Engineer: The target is a bacterial CRM domain-containing protein, possibly just one domain of it: MAYELSPKQRKFLSGMAHSLSPVVQVGAAGLTESVFAAVSEALRRHELIKVKLPKVDSAAERHALYDTLIEGSEALRVALLGRVAVIYKPRGKDLPDKPRIQLP

The starting nanobody is: EVQLVESGGGLVQPGRSLTLSCAASGFNVRYFAMGWYRQAPGKQRELVAAIDSEGINYADSVKGRFTISRDNAKNSIYLQMNSLRPEDTALYYCAILPFLPRDLSRTVKVRYWGQGTQVTVSS

How does it sit?

Analyst: Numbering each chain sequentially, CDR1 lays Y31 against target loops and F27, N28 and F32 along a target helix. CDR2 meets the target around A29 to S34, while CDR3 reaches its F36 and acidic E33, D67 and E71. All structures and binding effects here are predictions, not experimental results.

Engineer: Binder E54 touches target T32 and hydrogen-bonds to S34, near E33's like charge. What does E54Y do?

Analyst: It is expected to hurt greatly. No reliable pose emerges, but losing the hydrogen bond may outweigh any relief from repulsion.

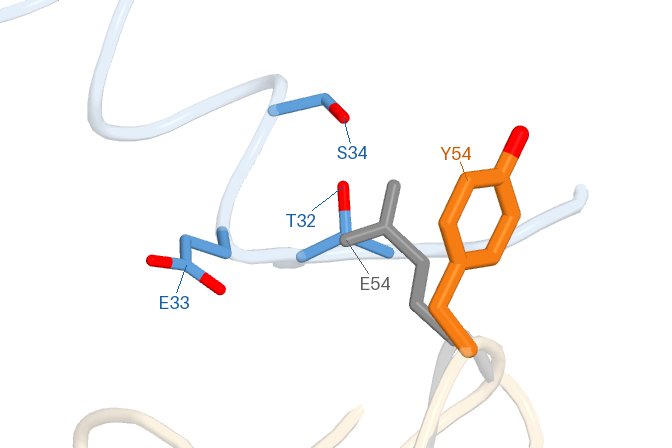
E54Y laid onto the earlier pose near target T32, E33 and S34, with the old side chain gray, the new orange and target residues blue. Each close-up shows one of several predicted models, with close polar atoms joined by dashes; only those that persist from model to model count as bonds in the text.

Engineer: And Y112R? The tyrosine rests on target A64 and hydrogen-bonds to D67.

Analyst: That variant is inferior by the score. Its placement is uncertain, though a nearby acid apparently isn't enough to favor arginine.

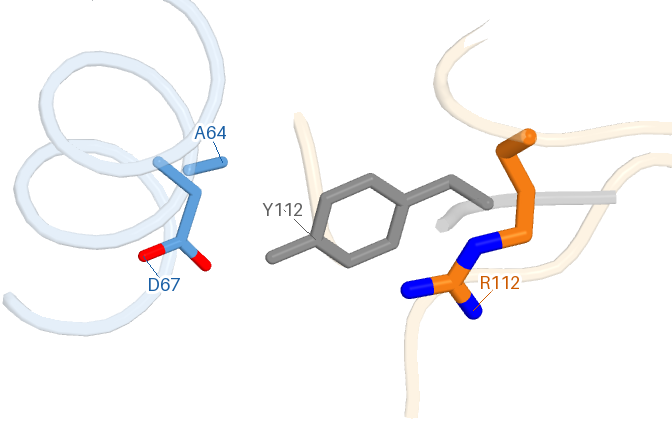
Y112R beside target A64 and D67.

Engineer: Binder P98 lies against target E71. What about P98D?

Analyst: The swap is expected to hurt. The pose is unresolved, but aspartate could repel E71 and loosen a loop that proline stiffens.

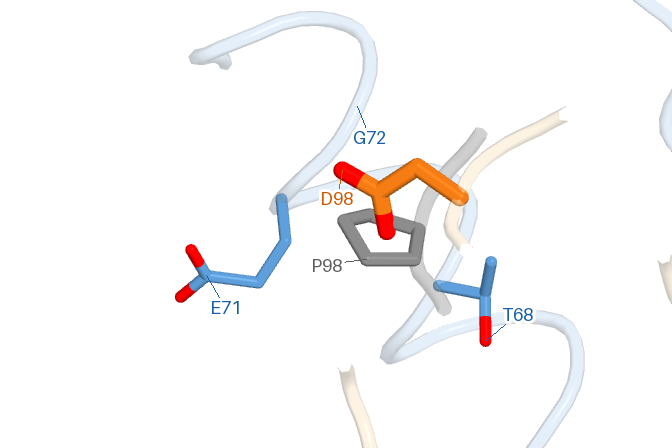
P98D with target T68, E71 and G72.

Engineer: Suppose F32K comes with R111N. The phenylalanine covers target A64, L65 and T68; the arginine touches D67 and salt-bridges E71.

Analyst: The pair is far inferior by the score, with no dependable pose. Losing either nonpolar packing or the salt bridge could be responsible.

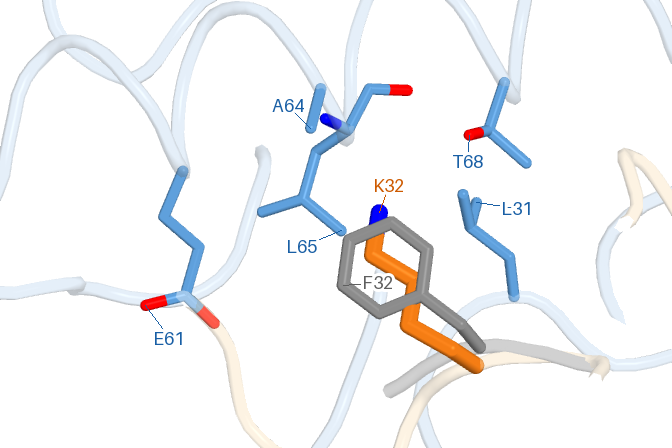
F32K laid onto the earlier pose, near target A64, L65 and T68.

Engineer: What about F32T alone, on that same patch?

Analyst: It is expected to hurt badly. The geometry is uncertain, but threonine is probably too small to replace the ring.

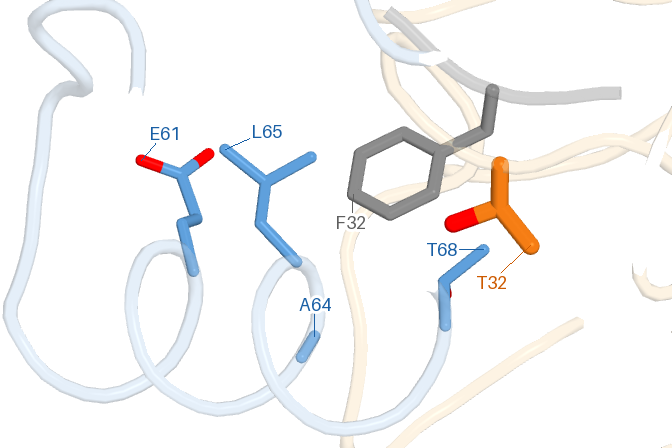
F32T facing target E61, A64, L65 and T68.

Engineer: Binder L100 in CDR3 has no lasting target contact. How does L100F fare?

Analyst: It is superior by the score and becomes the working design. Phenylalanine makes no steady contact either, so the contacts don't explain the gain.

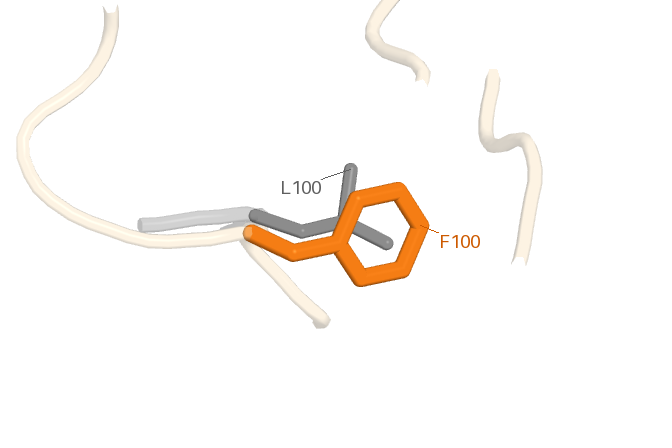
L100F, with no target residue close enough to draw.

Engineer: Binder I96 only grazes target T68. Does I96Q matter?

Analyst: It is expected to hurt severely. No trustworthy pose results; perhaps isoleucine supports CDR3's shape in a way polar glutamine cannot.

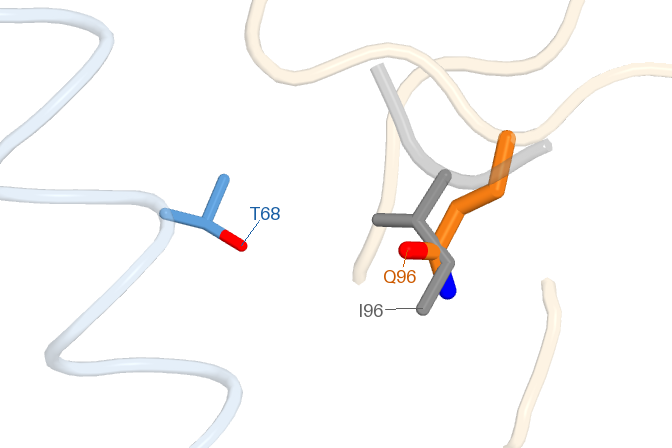
I96Q near target T68.

Engineer: Take Y31L with P98T. The tyrosine packs against target A28, G30, P54 and V56, and its backbone bonds to that of target L31. The proline touches target E71.

Analyst: This variant is inferior by the score. Threonine keeps the E71 contact, but leucine meets target L65 instead of the loops. Binder R111 gains a salt bridge to target D67, while binder K109 and Y112 lose packing. Uncovering the loops may be costly, though neither swap is isolated.

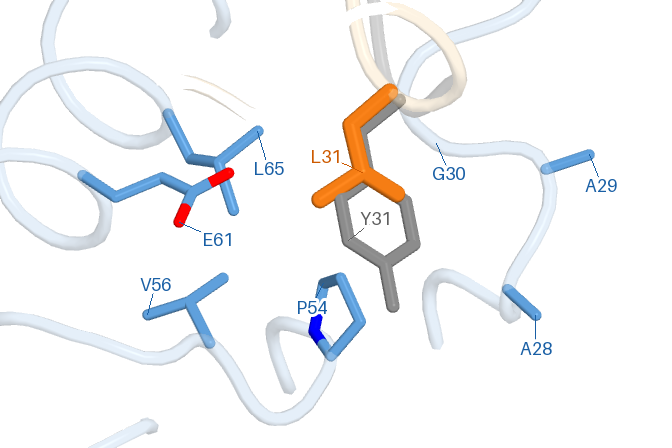
Y31L among target A28, G30, P54, V56 and L65.

Engineer: Binder G26 skims target S58, A60 and E61. What happens with G26N?

Analyst: It is expected to hurt. Asparagine brushes the same residues, leaving no evident cause.

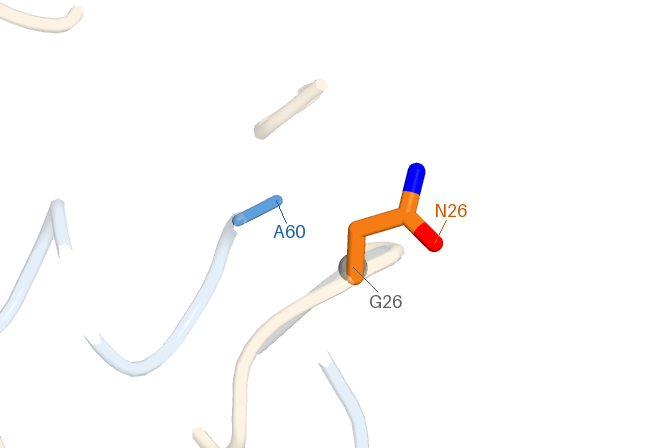
G26N next to target A60.

Engineer: And G26V there, together with R102Q? That arginine touches and salt-bridges target E33.

Analyst: By the score, the combination is inferior. Valine settles against target A60, and glutamine still touches E33 but offers a hydrogen bond in place of the salt bridge. Losing the charge may matter, though valine could contribute.

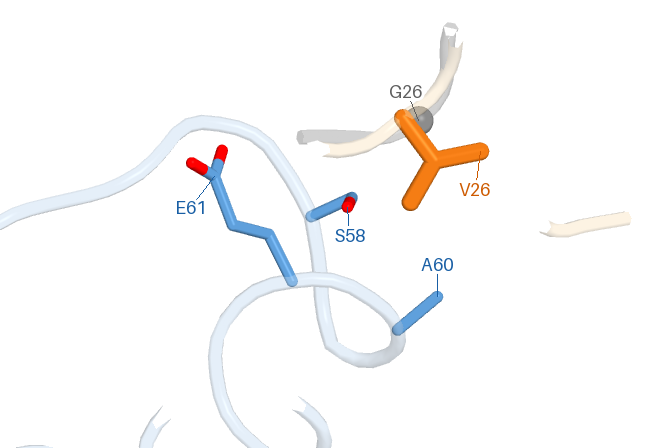
G26V alongside target S58, A60 and E61.

Engineer: Binder F99 leans on target F36. What does F99R bring?

Analyst: It is expected to help greatly, and joins L100F in the working design. Arginine keeps the F36 contact, salt-bridges target E33, and touches target G72 while bonding to its backbone. Binder F100 gains packing and a backbone hydrogen bond with E33, as binder R102 loses its salt bridge. Arginine probably suits this spot because its long stem packs while its charged tip reaches polar partners.

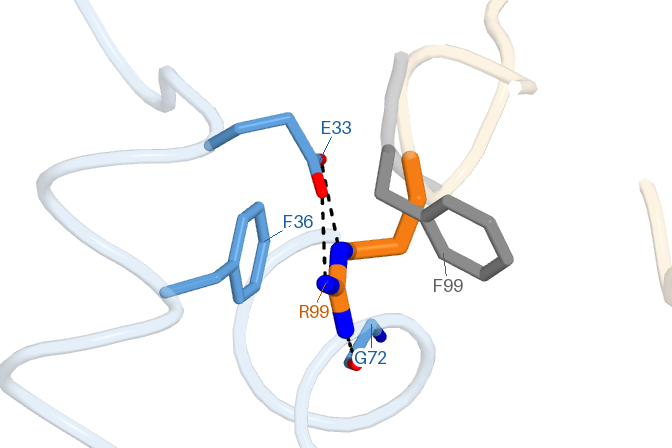
F99R with target E33, F36 and G72.

Engineer: What about F32R, replacing the ring over target A64, L65 and T68?

Analyst: That is far inferior by the score. Arginine holds only T68, adding a hydrogen bond there, and binder Y112 loses its bond to target D67. A charged group seems a poor cover for nonpolar A64 and L65.

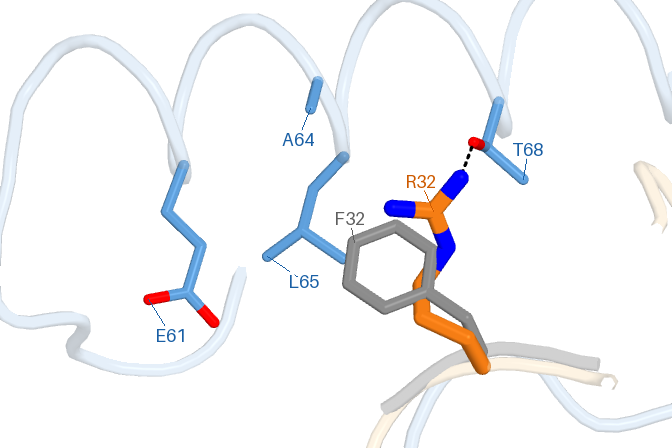
F32R opposite target E61, A64, L65 and T68.

Engineer: Binder S53 touches target A29 and hydrogen-bonds to its backbone. How about S53L?

Analyst: Leucine is expected to hurt. It still touches A29 but lacks the hydroxyl for that bond, and binder E54 loses its bond to target S34. A small polar residue likely fits better.

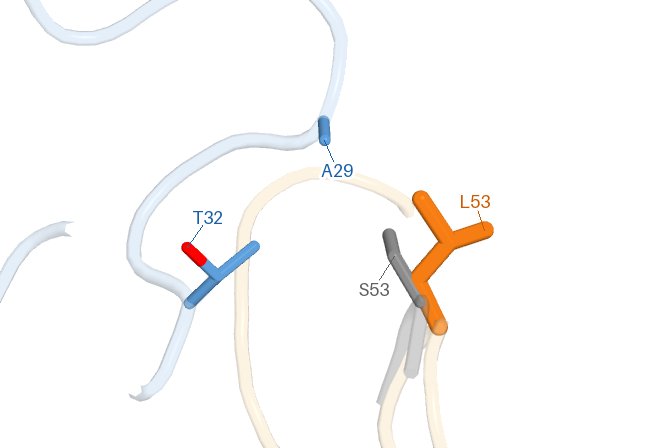
S53L beside target A29 and T32.

Engineer: Consider R30T plus R99L. Binder R30 grazes target A28, A29 and G30, while R99 engages target E33, F36 and G72.

Analyst: Together they are far inferior by the score. Threonine stays peripheral and leucine retains only F36. Binder N28 and F100 also lose hydrogen bonds, to target E61 and E33 respectively. The missing polar links at 99 are a plausible cause, but the swaps aren't separated.

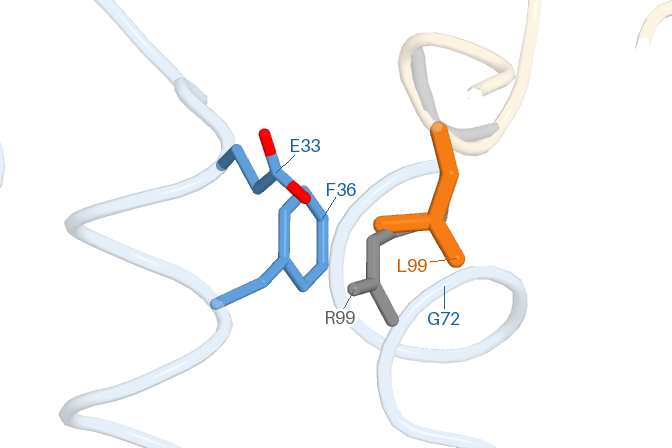
R99L near target E33, F36 and G72.

Engineer: And R30S alone, beside that same target loop?

Analyst: It is about level by the score and isn't kept. Serine also just skims the loop. Binder Y31 gains contacts while S53 loses its hold on target A29, changes that may offset each other.

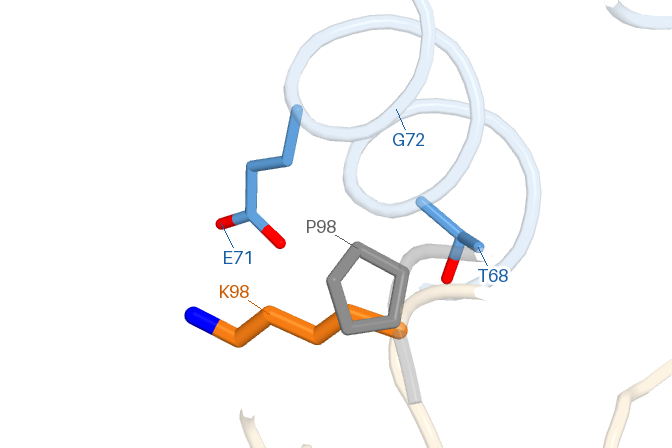
R30S next to target A28.

Engineer: What does P98K do to proline's contact with target E71?

Analyst: The swap is expected to hurt. Lysine keeps the contact and adds a salt bridge, but binder F100 loses its backbone bond to target E33, and binder Y112 leaves target A64. Proline's restraint on the loop may be worth more than a charge pair.

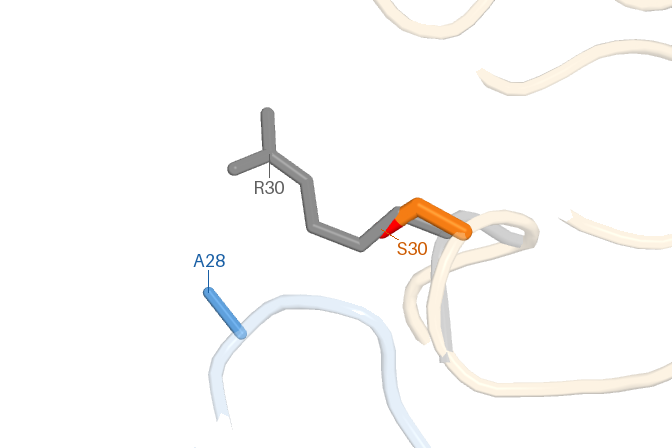
P98K facing target T68, E71 and G72.

Engineer: How about Y31T with I96L? The tyrosine spans the target loops, and the isoleucine brushes target T68.

Analyst: The variant is far inferior by the score. Leucine still brushes T68, while threonine only grazes the target and the backbone bond to target L31 is gone. Losing the ring probably matters, although I96L may share the blame.

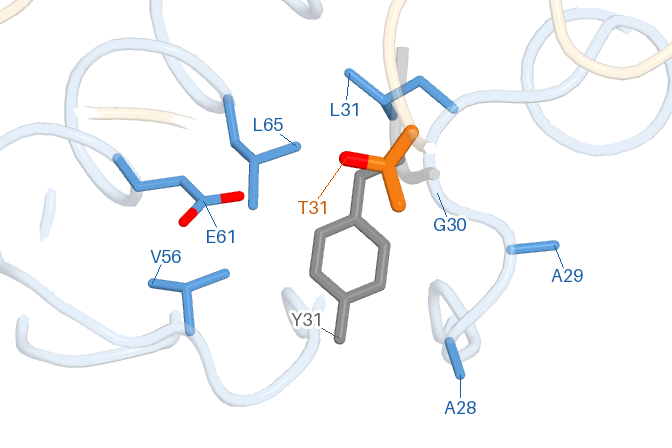
Y31T among target A28, A29, G30, L31 and V56.

Engineer: What of G26L with F32W? The glycine skims target S58, A60 and E61; the phenylalanine covers A64, L65 and T68.

Analyst: The pair is expected to help, and both enter the working design. Leucine's backbone hydrogen-bonds to S58. Tryptophan keeps the patch covered and adds packing and a hydrogen bond with E61. Binder F27, Y31 and E54 gain contacts, while P98, R99 and F100 shed some packing. A larger ring bearing an NH plausibly suits a nonpolar patch edged by an acid, but neither swap can take sole credit.

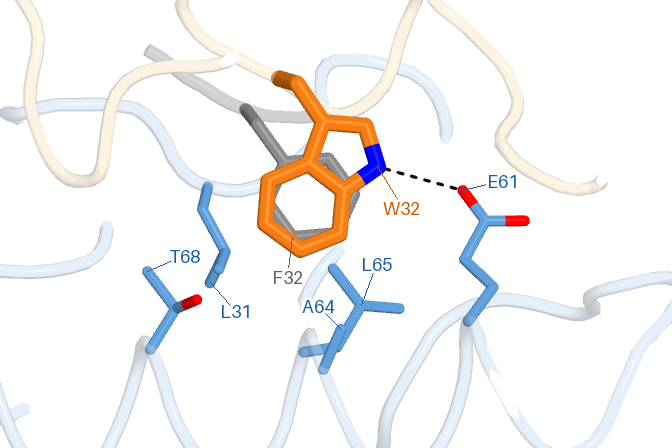
F32W against target E61, A64, L65 and T68.

Engineer: And W32Q with E54Y? The tryptophan has those helix contacts, and the glutamate now hydrogen-bonds to target T32, S34 and the backbone of E33 and S34.

Analyst: They are expected to hurt greatly. Glutamine touches target L65 and bonds to T68 but misses E61 and A64. Tyrosine rests on target A29 and T32 without glutamate's bonds, and binder L26 and F27 lose contacts too. Both patches probably suffer.

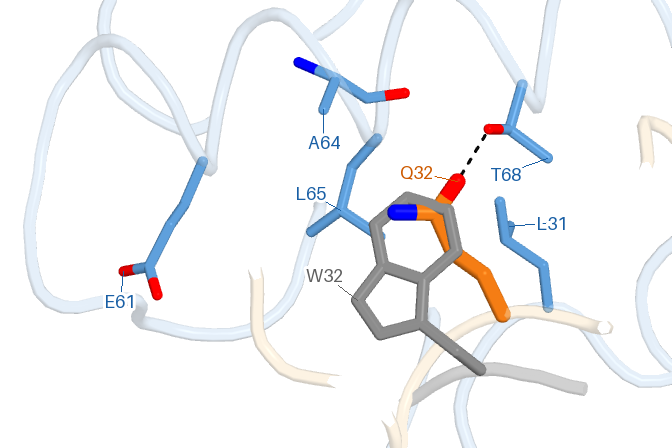
W32Q with target E61, A64, L65 and T68.

Engineer: Which design ranks highest overall?

Analyst: The one carrying G26L, F32W, F99R and L100F. It is far superior to the start by the score, and its interface is confidently predicted: EVQLVESGGGLVQPGRSLTLSCAASLFNVRYWAMGWYRQAPGKQRELVAAIDSEGINYADSVKGRFTISRDNAKNSIYLQMNSLRPEDTALYYCAILPRFPRDLSRTVKVRYWGQGTQVTVSS

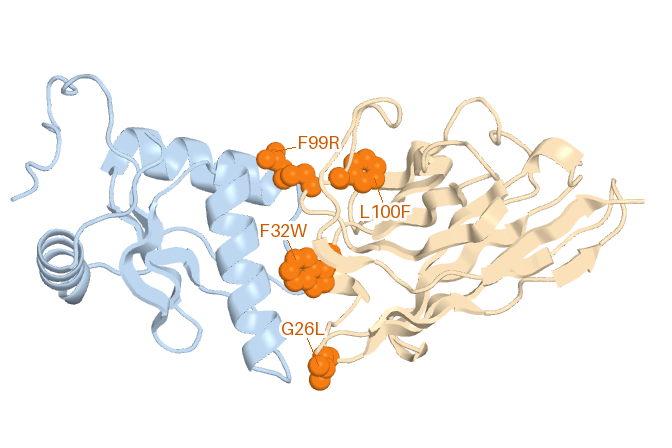
The final complex, with the target pale blue, the binder pale orange and side chains that differ from the start as orange spheres.

Engineer: So what does this target want from a binder?

Analyst: The predictions favor aromatic rings in CDR1: Y31 across the target loops, and W32, introduced alongside L26, over target A64, L65 and T68. Binder F27 and N28 hold the same helix around target E61. In CDR2, they favor small, polar S53 and the hydrogen-bond acceptor E54. In CDR3, arginines meet the target's acids, R99 at E33 and R111 at D67 and E71. Binder I96, P98 and F100 are preferred despite little direct contact, possibly for loop shape.

They argue against small or charged replacements for the rings at 31 and 32, bulky residues that erase CDR2's hydrogen bonds, and adding a positive charge merely because an acid is nearby. Added charge is expected to help at 99, where the side chain also preserves packing and reaches the target's backbone.